# Side-chain changes in a minibinder against an Asp23 family protein

The target, an Asp23 family protein from Actinomycetes or one domain of it: MIDEETRDKIVAAVGGVSGLRPATPLGAGDPAWWPWDTRRYAVDLGPTTVEVRVIAAALPLPPLLNLAAEAVRGVLHGTRWENAALRLVVTELDAAAFADDQGG

The starting minibinder, 84 residues long: SKAAQREVRRIKRKLLAALLEPPNPNANTFIVVKLAIELKAGSLLKINAQQEFPPDPKKVEKDRQKLMRKIAKEFDKVLKRLRQ

In silico complex, binder last:
């Protein structure tokens, strides 16, 4: 259905933001090979609200969240969710966000 | 240990610095600070705090301060345990 395609595009949009990835049930400890259905866990497509859950691997957060919001809004353009309230949830901060060699 | 304490203070400083500015109002933002980091000495740093930031300019600074206080409180608990 169109909902599944939209979730896939949102997951791809978040994955394209350097320093963010879609949230998973076990969080930052999840292996990359774990067979989660990230579309269902990370994206909730409601009639008036779209919620996207992410894990952050970089700081500061506001620029990353702005990029994610812009990317998700682009996916939602022309869909029934175009005017939905967008709710971004940072569910966890990965240890990589606190690495000494990169400040943001 | 002193090395673990220094690492925790560094992480606290970096996290609080990342929240010196409120989130941009392009979206309603809900920030959950859930942090689980293995420190160099092998102990685990766990922090859990959360705060919603609706796009309300009258409340955004109050909400930011609330989150910063919650985070600081969590770090103080960890530092207290590490001093023992």
């Amino acid at each position: 259905m169109i909902d599944e395609e939209t979730r896939d595009k949102i997951v791809a949009a978040v994955g394209g933001v350097s320093g963010l990835r879609p949230a998973t049930p076990l969080g930052a400890g999840d292996p990359a090979w774990w067979p989660w259905d990230t579309r269902r866990y990370a994206v909730d497509l409601g009639p008036t609200t779209v919620e996207v859950r992410v894990i952050a691997a970089a700081l500061p957060l506001p620029p990353l969240l702005n990029l994610a919001a812009e990317a998700v809004r682009g996916v939602l353009h022309g869909t029934r969710w175009e005017n939905a309230a967008l709710r971004l949830v940072v569910t966890e901060l990965d240890a990589a966000a606190f690495a000494d060699d990169q400040g943001g | 240990s002193k090395a673990a304490q220094r690492e925790v203070r560094r992480i606290k400083r970096k996290l609080l610095a990342a929240l010196l500015e409120p989130p941009n109002p392009n979206a309603n933002t809900f920030i959950v600070v859930k942090l689980a980091i293995e420190l160099k000495a092998g102990s685990l740093l766990k922090i859990n705090a959360q705060q919603e930031f609706p796009p309300d300019p009258k409340k955004v600074e109050k909400d930011r301060q609330k989150l910063m206080r919650k985070i600081a409180k969590e770090f103080d608990k960890v530092l207290k345990r590490l001093r023992q």

The target site includes a strand from Leu86 to Val90, whose backbone offers hydrogen bonds. Nearby lie a nonpolar stretch from Leu59 to Pro62 and a segment that runs through Leu93 and Phe98 to the acidic Asp100 and Asp101.

All structures and outcomes here are predicted, and none is measured. Each variant is compared with the template, the best design so far. The first template is the starting binder, which cannot be placed reliably on the target.

## Serine in place of Ile37

With serine in place of Ile37, on the binder's first strand, computed binding goes down. A branched hydrocarbon gives way to a small polar group, but neither design has a dependable pose, so contacts cannot explain the result.

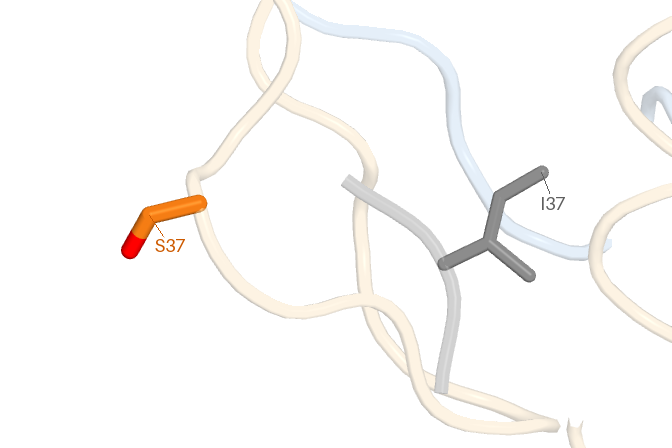
Serine in place of Ile37, with the old side chain gray and the new one orange; target residues, blue in close-ups, are too distant to appear here. Each close-up shows one of several predicted models, with close polar atoms joined by dashes; some don't hold up in repeat predictions, and the text doesn't count them.

## Histidine in place of Leu35

Histidine in place of Leu35, on the same strand, comes out behind in the prediction. Losing nonpolar surface may matter, although the binder's placement is uncertain with either residue.

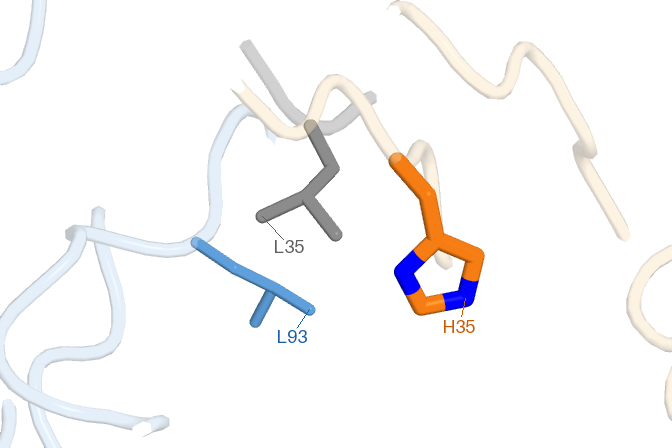
Histidine in place of Leu35, beside target Leu93.

## Aspartate in place of Glu21

Aspartate in place of Glu21 leaves computed binding about level. This loop residue keeps its negative charge on a shorter side chain. The variant can be placed, with Asp21 grazing target Pro62, but the template stays as it is.

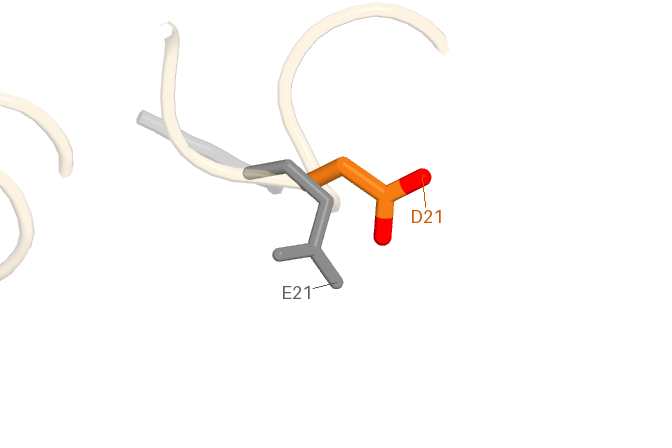
Aspartate in place of Glu21, with no target residue near enough to show.

## Aspartate in place of Phe30

Putting aspartate in place of Phe30 is expected to reduce affinity. The first strand trades an aromatic ring for a charge, and aspartate generally suits strands poorly. That explanation is tentative, since neither design docks convincingly.

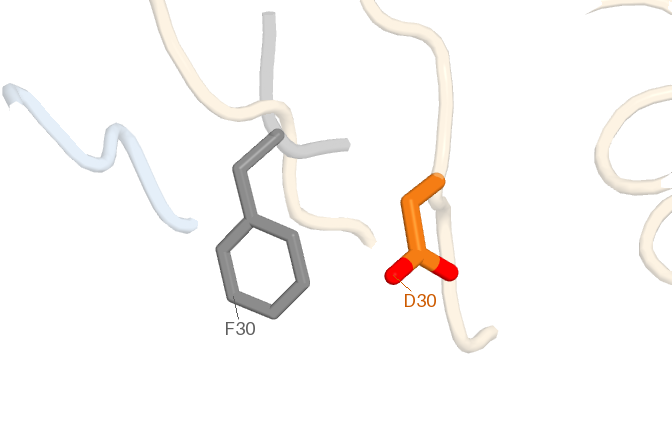
Aspartate in place of Phe30, with no target residue in range.

## Valine in place of Phe30

With valine in place of Phe30, the modelled interaction gets stronger. The binder now takes a defined position: the backbone of Val30 hydrogen-bonds to those of target Leu88 and Val90, and its side chain rests against Val89.

This is the pattern of strands pairing side by side. Valine is nonpolar and branches at its beta carbon, a shape that favors strands, which may explain its advantage over both phenylalanine and aspartate. Val30 joins the template.

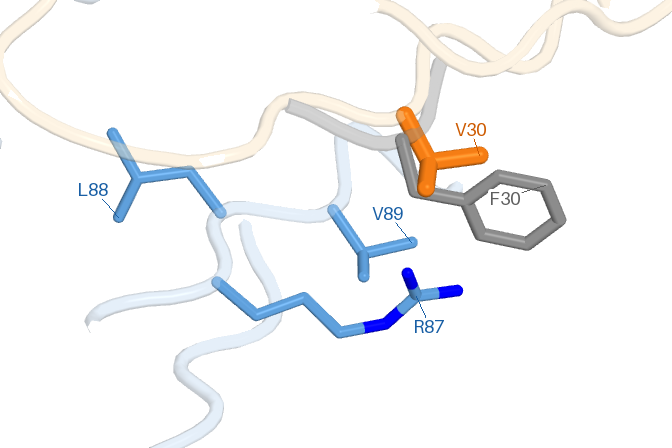
Valine in place of Phe30, alongside target Arg87, Leu88 and Val89.

## Phenylalanine in place of Lys14, tryptophan in place of Lys34

Combining phenylalanine in place of Lys14 with tryptophan in place of Lys34 sends computed binding sharply down. In the template's first helix, Lys14 lies against target Leu59 and Phe98, hydrogen-bonds to the backbone of Ala97 and Ala99, and forms a salt bridge with Asp101. Binder Lys34, on the strand, only skims target Thr91 to Leu93.

The variant has no reliable pose. Phenylalanine cannot supply lysine's polar bonds, a plausible cost, but either change could be responsible.

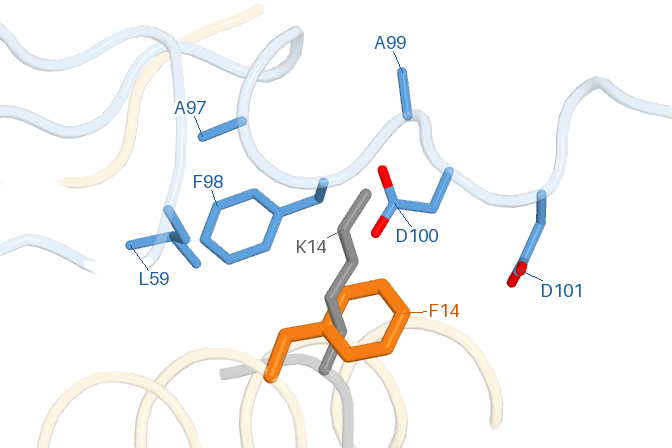
Phenylalanine in place of Lys14, near target Leu59 and Ala97 through Asp101.

## Lysine in place of Ala27

Lysine in place of Ala27 is expected to hurt. The alanine, in the loop just before the binder's strand, sits against target Leu86, whereas the variant cannot be placed with confidence. A long, charged side chain probably fits this nonpolar spot badly.

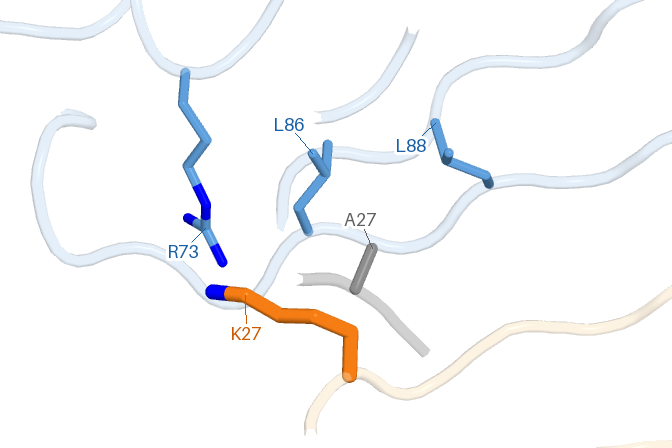
Lysine in place of Ala27, overlaid on the template's pose with target Arg73, Leu86 and Leu88.

## Leucine in place of Thr29

Leucine in place of Thr29 makes little difference to the prediction. On the binder's strand, threonine brushes target Leu65 and Leu88, while leucine makes fuller contact with Leu88. Meanwhile, binder Lys14 loses its salt bridge to target Asp101, so gain and loss may cancel. The template keeps Thr29.

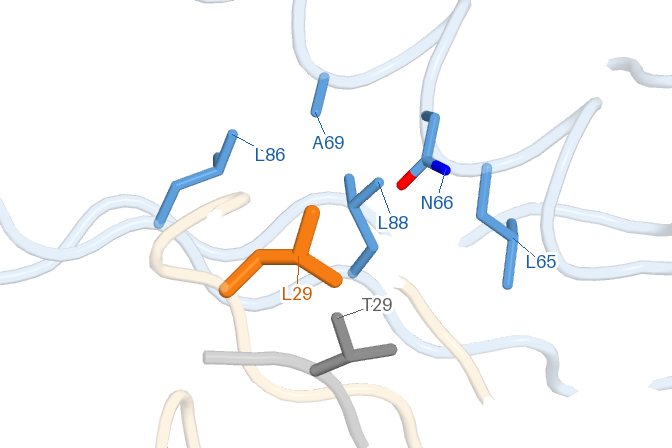
Leucine in place of Thr29, among target Leu65, Asn66, Ala69, Leu86 and Leu88.

## Isoleucine in place of Glu21

The modelled interaction gets weaker with isoleucine in place of Glu21. Glutamate only just reaches target Pro62, yet the variant loses its defined pose. So light a contact does not explain the result, though the earlier tolerance of aspartate suggests that this loop position prefers an acidic or polar residue.

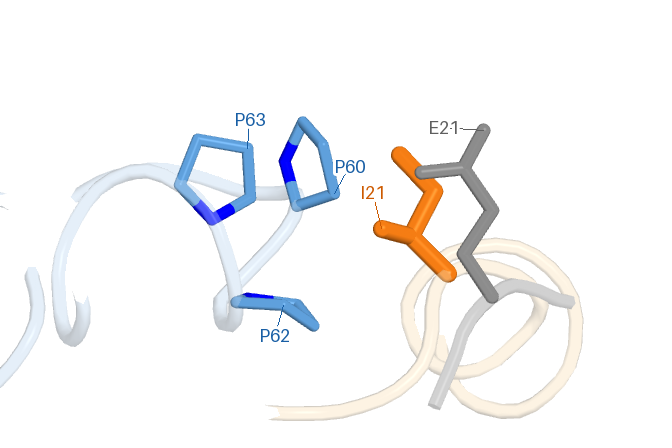
Isoleucine in place of Glu21, near target Pro60, Pro62 and Pro63.

## Alanine in place of Leu15

Alanine in place of Leu15 comes out ahead in the prediction. Leucine, on the first helix, presses against target Phe98, which alanine hardly reaches. Elsewhere, binder Ala18 gives up contact with target Pro60 and gains a backbone hydrogen bond with Leu61. The backbone of binder Asn24 also bonds to target Asn66, and binder Lys34 meets target Thr91.

The smaller side chain may let the helix settle more favorably, even at the price of its own contact. Ala15 is carried forward.

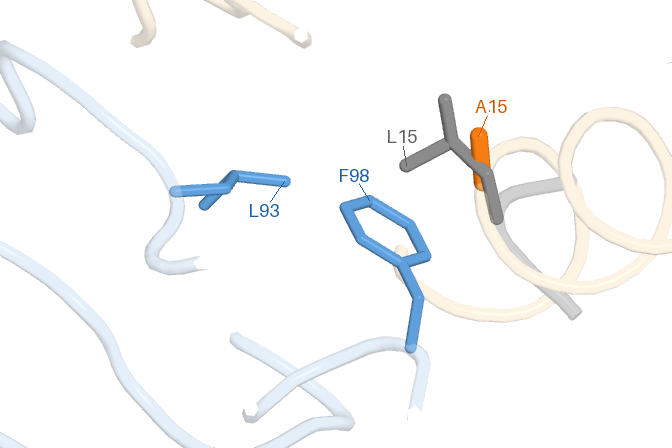
Alanine in place of Leu15, facing target Leu93 and Phe98.

## Methionine in place of Glu21, lysine in place of Pro22

Together, methionine in place of Glu21 and lysine in place of Pro22 are expected to reduce affinity greatly. In this template Glu21 rests on target Pro62, whereas methionine lies against Pro60. Binder position 22 grazes Pro62 either way.

Hydrogen bonds disappear between binder Arg10 and target Phe98, binder Ala18 and target Leu61, and binder Asn28 and target Arg73. Removing both an acid and a rigid proline may unsettle the loop and its neighbors, but the effects cannot be separated.

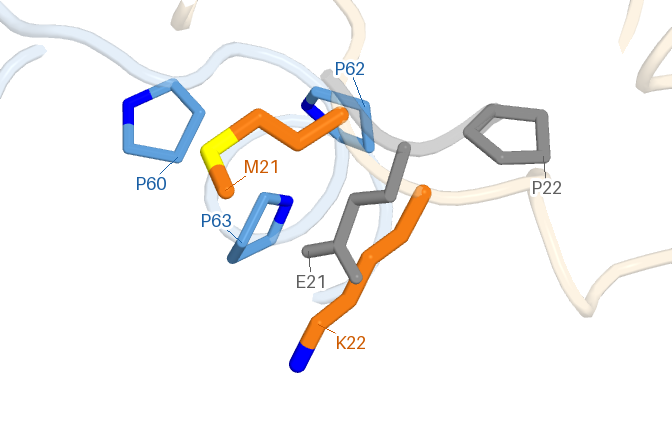
Methionine in place of Glu21 and lysine in place of Pro22, by target Pro60, Pro62 and Pro63.

## Valine in place of Ala27

Computed binding goes up substantially with valine in place of Ala27. The template's alanine now has only a glancing contact with target Arg73. With valine the pose shifts, and the side chain nestles against target Leu86 and Leu88. A compact nonpolar group seems to suit these leucines in a way that lysine does not.

Binder Lys14 gains a hydrogen bond to the backbone of target Ala97, while binder Ala15 and Asn28 settle against target Phe98 and Arg87, respectively. These gains apparently outweigh lost hydrogen bonds to target Asn66, Arg73 and Asn83. This variant becomes the template.

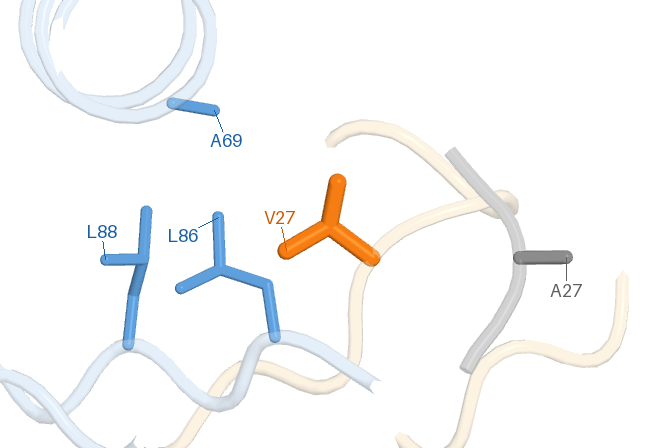
Valine in place of Ala27, with target Ala69, Leu86 and Leu88.

## Serine in place of Thr29

Serine in place of Thr29 comes out far behind in the prediction. Threonine's faint contacts with target Leu65 and Leu88 give way to serine lying against Leu86, and binder Ile31 gains contact with target Leu65. These contacts do not explain the drop. Serine may support the strand less well than threonine or leucine.

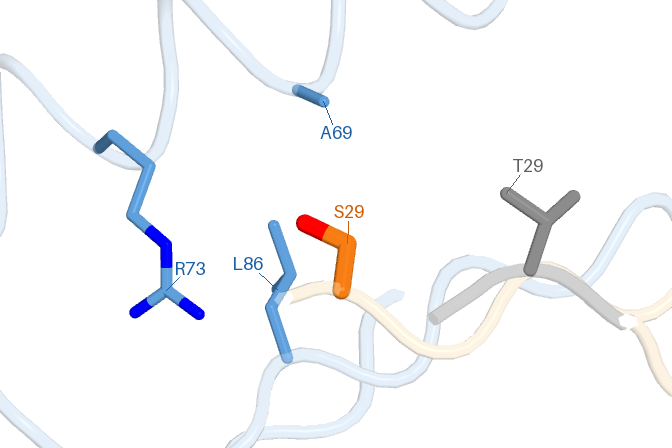
Serine in place of Thr29, near target Ala69, Arg73 and Leu86.

## Phenylalanine in place of Val30, valine in place of Ile31

Pairing phenylalanine in place of Val30 with valine in place of Ile31 weakens the modelled interaction. Phe30 keeps the backbone bonds to target Leu88 and Val90 and the contact with Val89, so the ring does not prevent strand pairing. Ile31 leans on target Leu61, while the shorter valine scarcely reaches Leu61 or Val90.

Binder Lys14 also loses its bond to target Ala97, and binder Lys34 its contact with target Glu92. The result agrees with the earlier preference for Val30, though looser packing at position 31 may contribute.

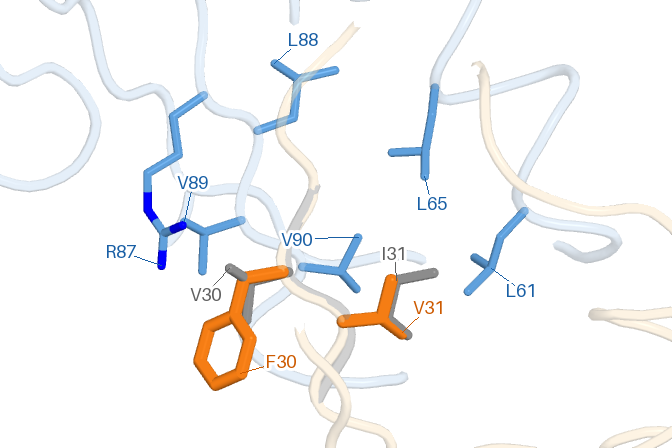
Phenylalanine in place of Val30 and valine in place of Ile31, with target Leu61, Leu65 and Arg87 through Val90.

## Leucine in place of Asn28

Leucine in place of Asn28 is expected to hurt considerably. At the start of the binder's strand, asparagine pairs its backbone with target Leu86 and Leu88, and both touches and hydrogen-bonds to Arg87. Leucine retains the packing and the Leu88 bond but loses the bonds to Leu86 and Arg87.

Farther along, binder Lys34 gains a salt bridge with target Glu92, and binder Leu35 meets target Leu93. Neither appears to compensate, suggesting that a polar side chain helps secure this end of the strand.

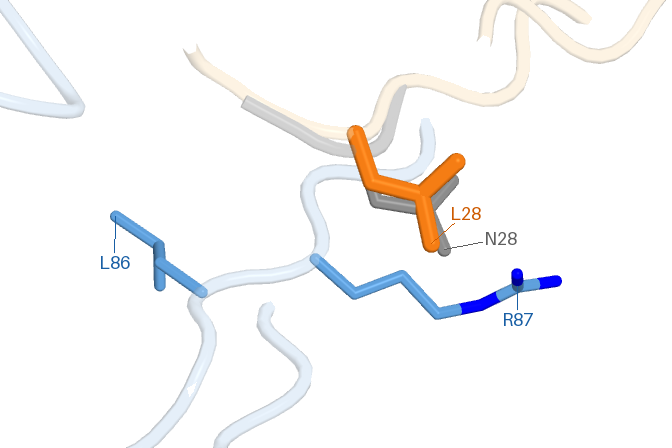
Leucine in place of Asn28, beside target Leu86 and Arg87.

## Proline in place of Arg10

With proline in place of Arg10, computed binding is essentially unchanged. Arginine, on the first helix, hydrogen-bonds to the backbone of target Phe98 and lies against Asp100, while proline makes no lasting contact. Those interactions therefore seem dispensable, although the template retains Arg10.

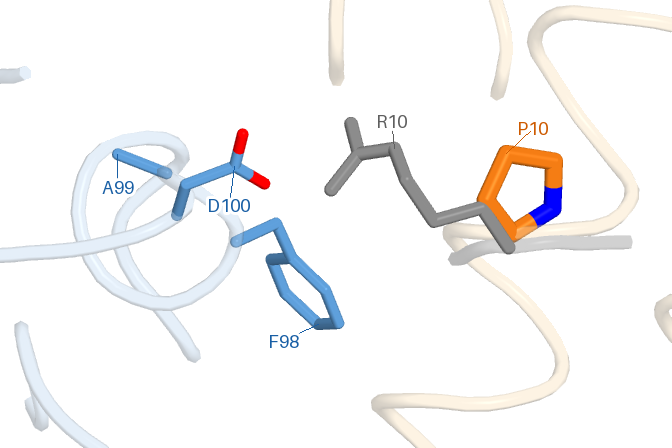
Proline in place of Arg10, near target Phe98, Ala99 and Asp100.

## Aspartate in place of Leu20, asparagine in place of Val32

Aspartate in place of Leu20, together with asparagine in place of Val32, is expected to enhance affinity. In the loop, Leu20 has no consistent partner, whereas aspartate rests against target Pro60, and neighboring binder Leu19 now meets target Pro62.

On the strand, Asn32 preserves valine's backbone pairing with target Val90 and its contact with Thr91. Its amide adds a hydrogen bond to the Val90 backbone, which valine's side chain cannot make. Binder Lys14 loses its bond to target Ala97. Either change could account for the net gain, and both enter the template.

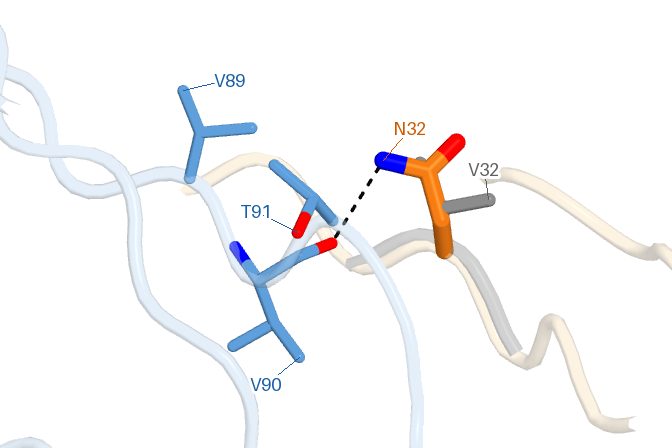
Asparagine in place of Val32, alongside target Val89, Val90 and Thr91.

## Isoleucine in place of Lys34

The modelled interaction gets much weaker with isoleucine in place of Lys34. Lysine lies against target Glu92 and pairs its backbone with Leu93, while the variant has no trustworthy placement. Although isoleucine generally favors strands, a flexible, positive side chain probably suits this acidic neighbor better.

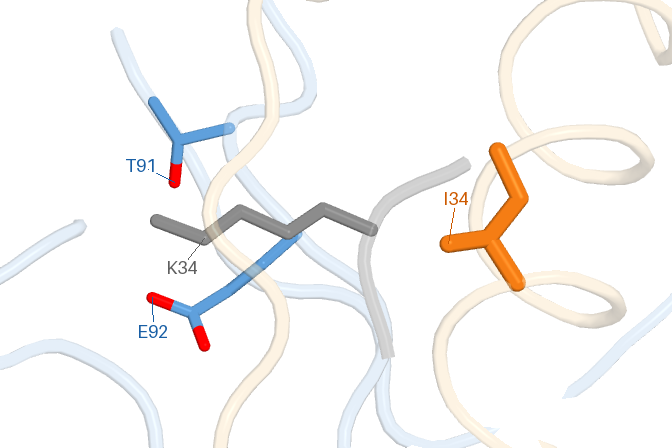
Isoleucine in place of Lys34, overlaid on the template's pose with target Thr91 and Glu92.

## Isoleucine in place of Ala15

Computed binding goes down with isoleucine in place of Ala15. Both residues contact target Phe98, but binder Ala18 exchanges its backbone bond with target Leu61 for contact with Pro60. Binder Leu19 and Asp20 also come away from target Pro62 and Pro60. As with leucine here, extra bulk seems to keep the end of the helix from seating well, and Ala15 stays.

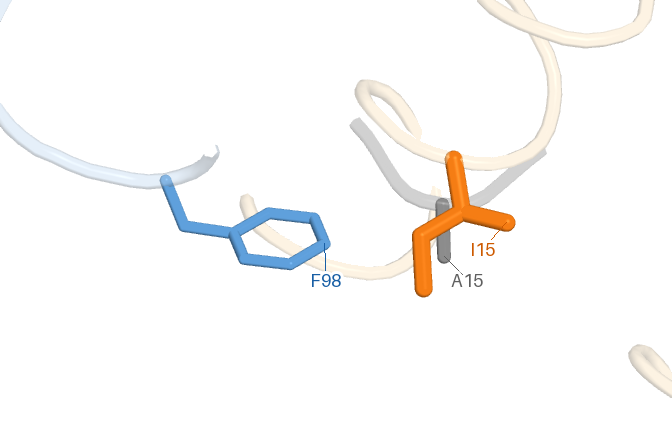
Isoleucine in place of Ala15, against target Phe98.

## The final design

The best design overall: SKAAQREVRRIKRKALAALDEPPNPNVNTVINVKLAIELKAGSLLKINAQQEFPPDPKKVEKDRQKLMRKIAKEFDKVLKRLRQ

It carries Ala15, Asp20, Val27, Val30 and Asn32. It comes out far ahead of the starting binder in the prediction, with a confidently modelled interface.

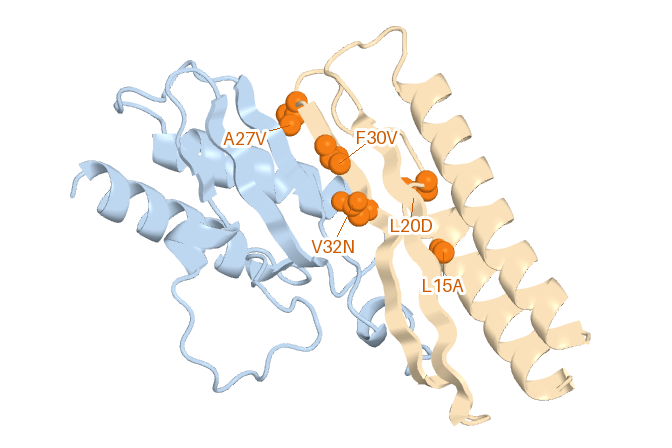
The final complex, with the target pale blue, the binder pale orange and side chains that differ from the start as orange spheres.

## What this target wants from a binder

The predictions favor a binder strand that pairs with the target backbone from Leu86 to Leu93. Compact nonpolar residues suit binder positions 27 and 30, where valines meet target Leu86, Leu88 and Val89. Binder Ile31 covers target Leu61, while binder Val33, Leu35 and Ile37 extend the nonpolar surface over target Leu93, Ala95 and Phe98. Polar residues are favored where they have partners: Asn28 at target Arg87, Lys34 beside target Glu92, and possibly Asn32 at the target's Val90 backbone, though it is tested only with Asp20.

On the binder's helix, the favored arrangement has Lys14 reaching target Asp101 and a small residue at position 15, which appears to let Ala18 bond with target Leu61. The following loop lays Leu19, Asp20 and Glu21 against the target's Pro60 and Pro62.

In the binder, the predictions disfavor bulk at position 15, nonpolar replacements for Glu21, Asn28 or Lys34, lysine at 27, serine at 29, aspartate or phenylalanine at 30, and the polar replacements tried at 35 and 37.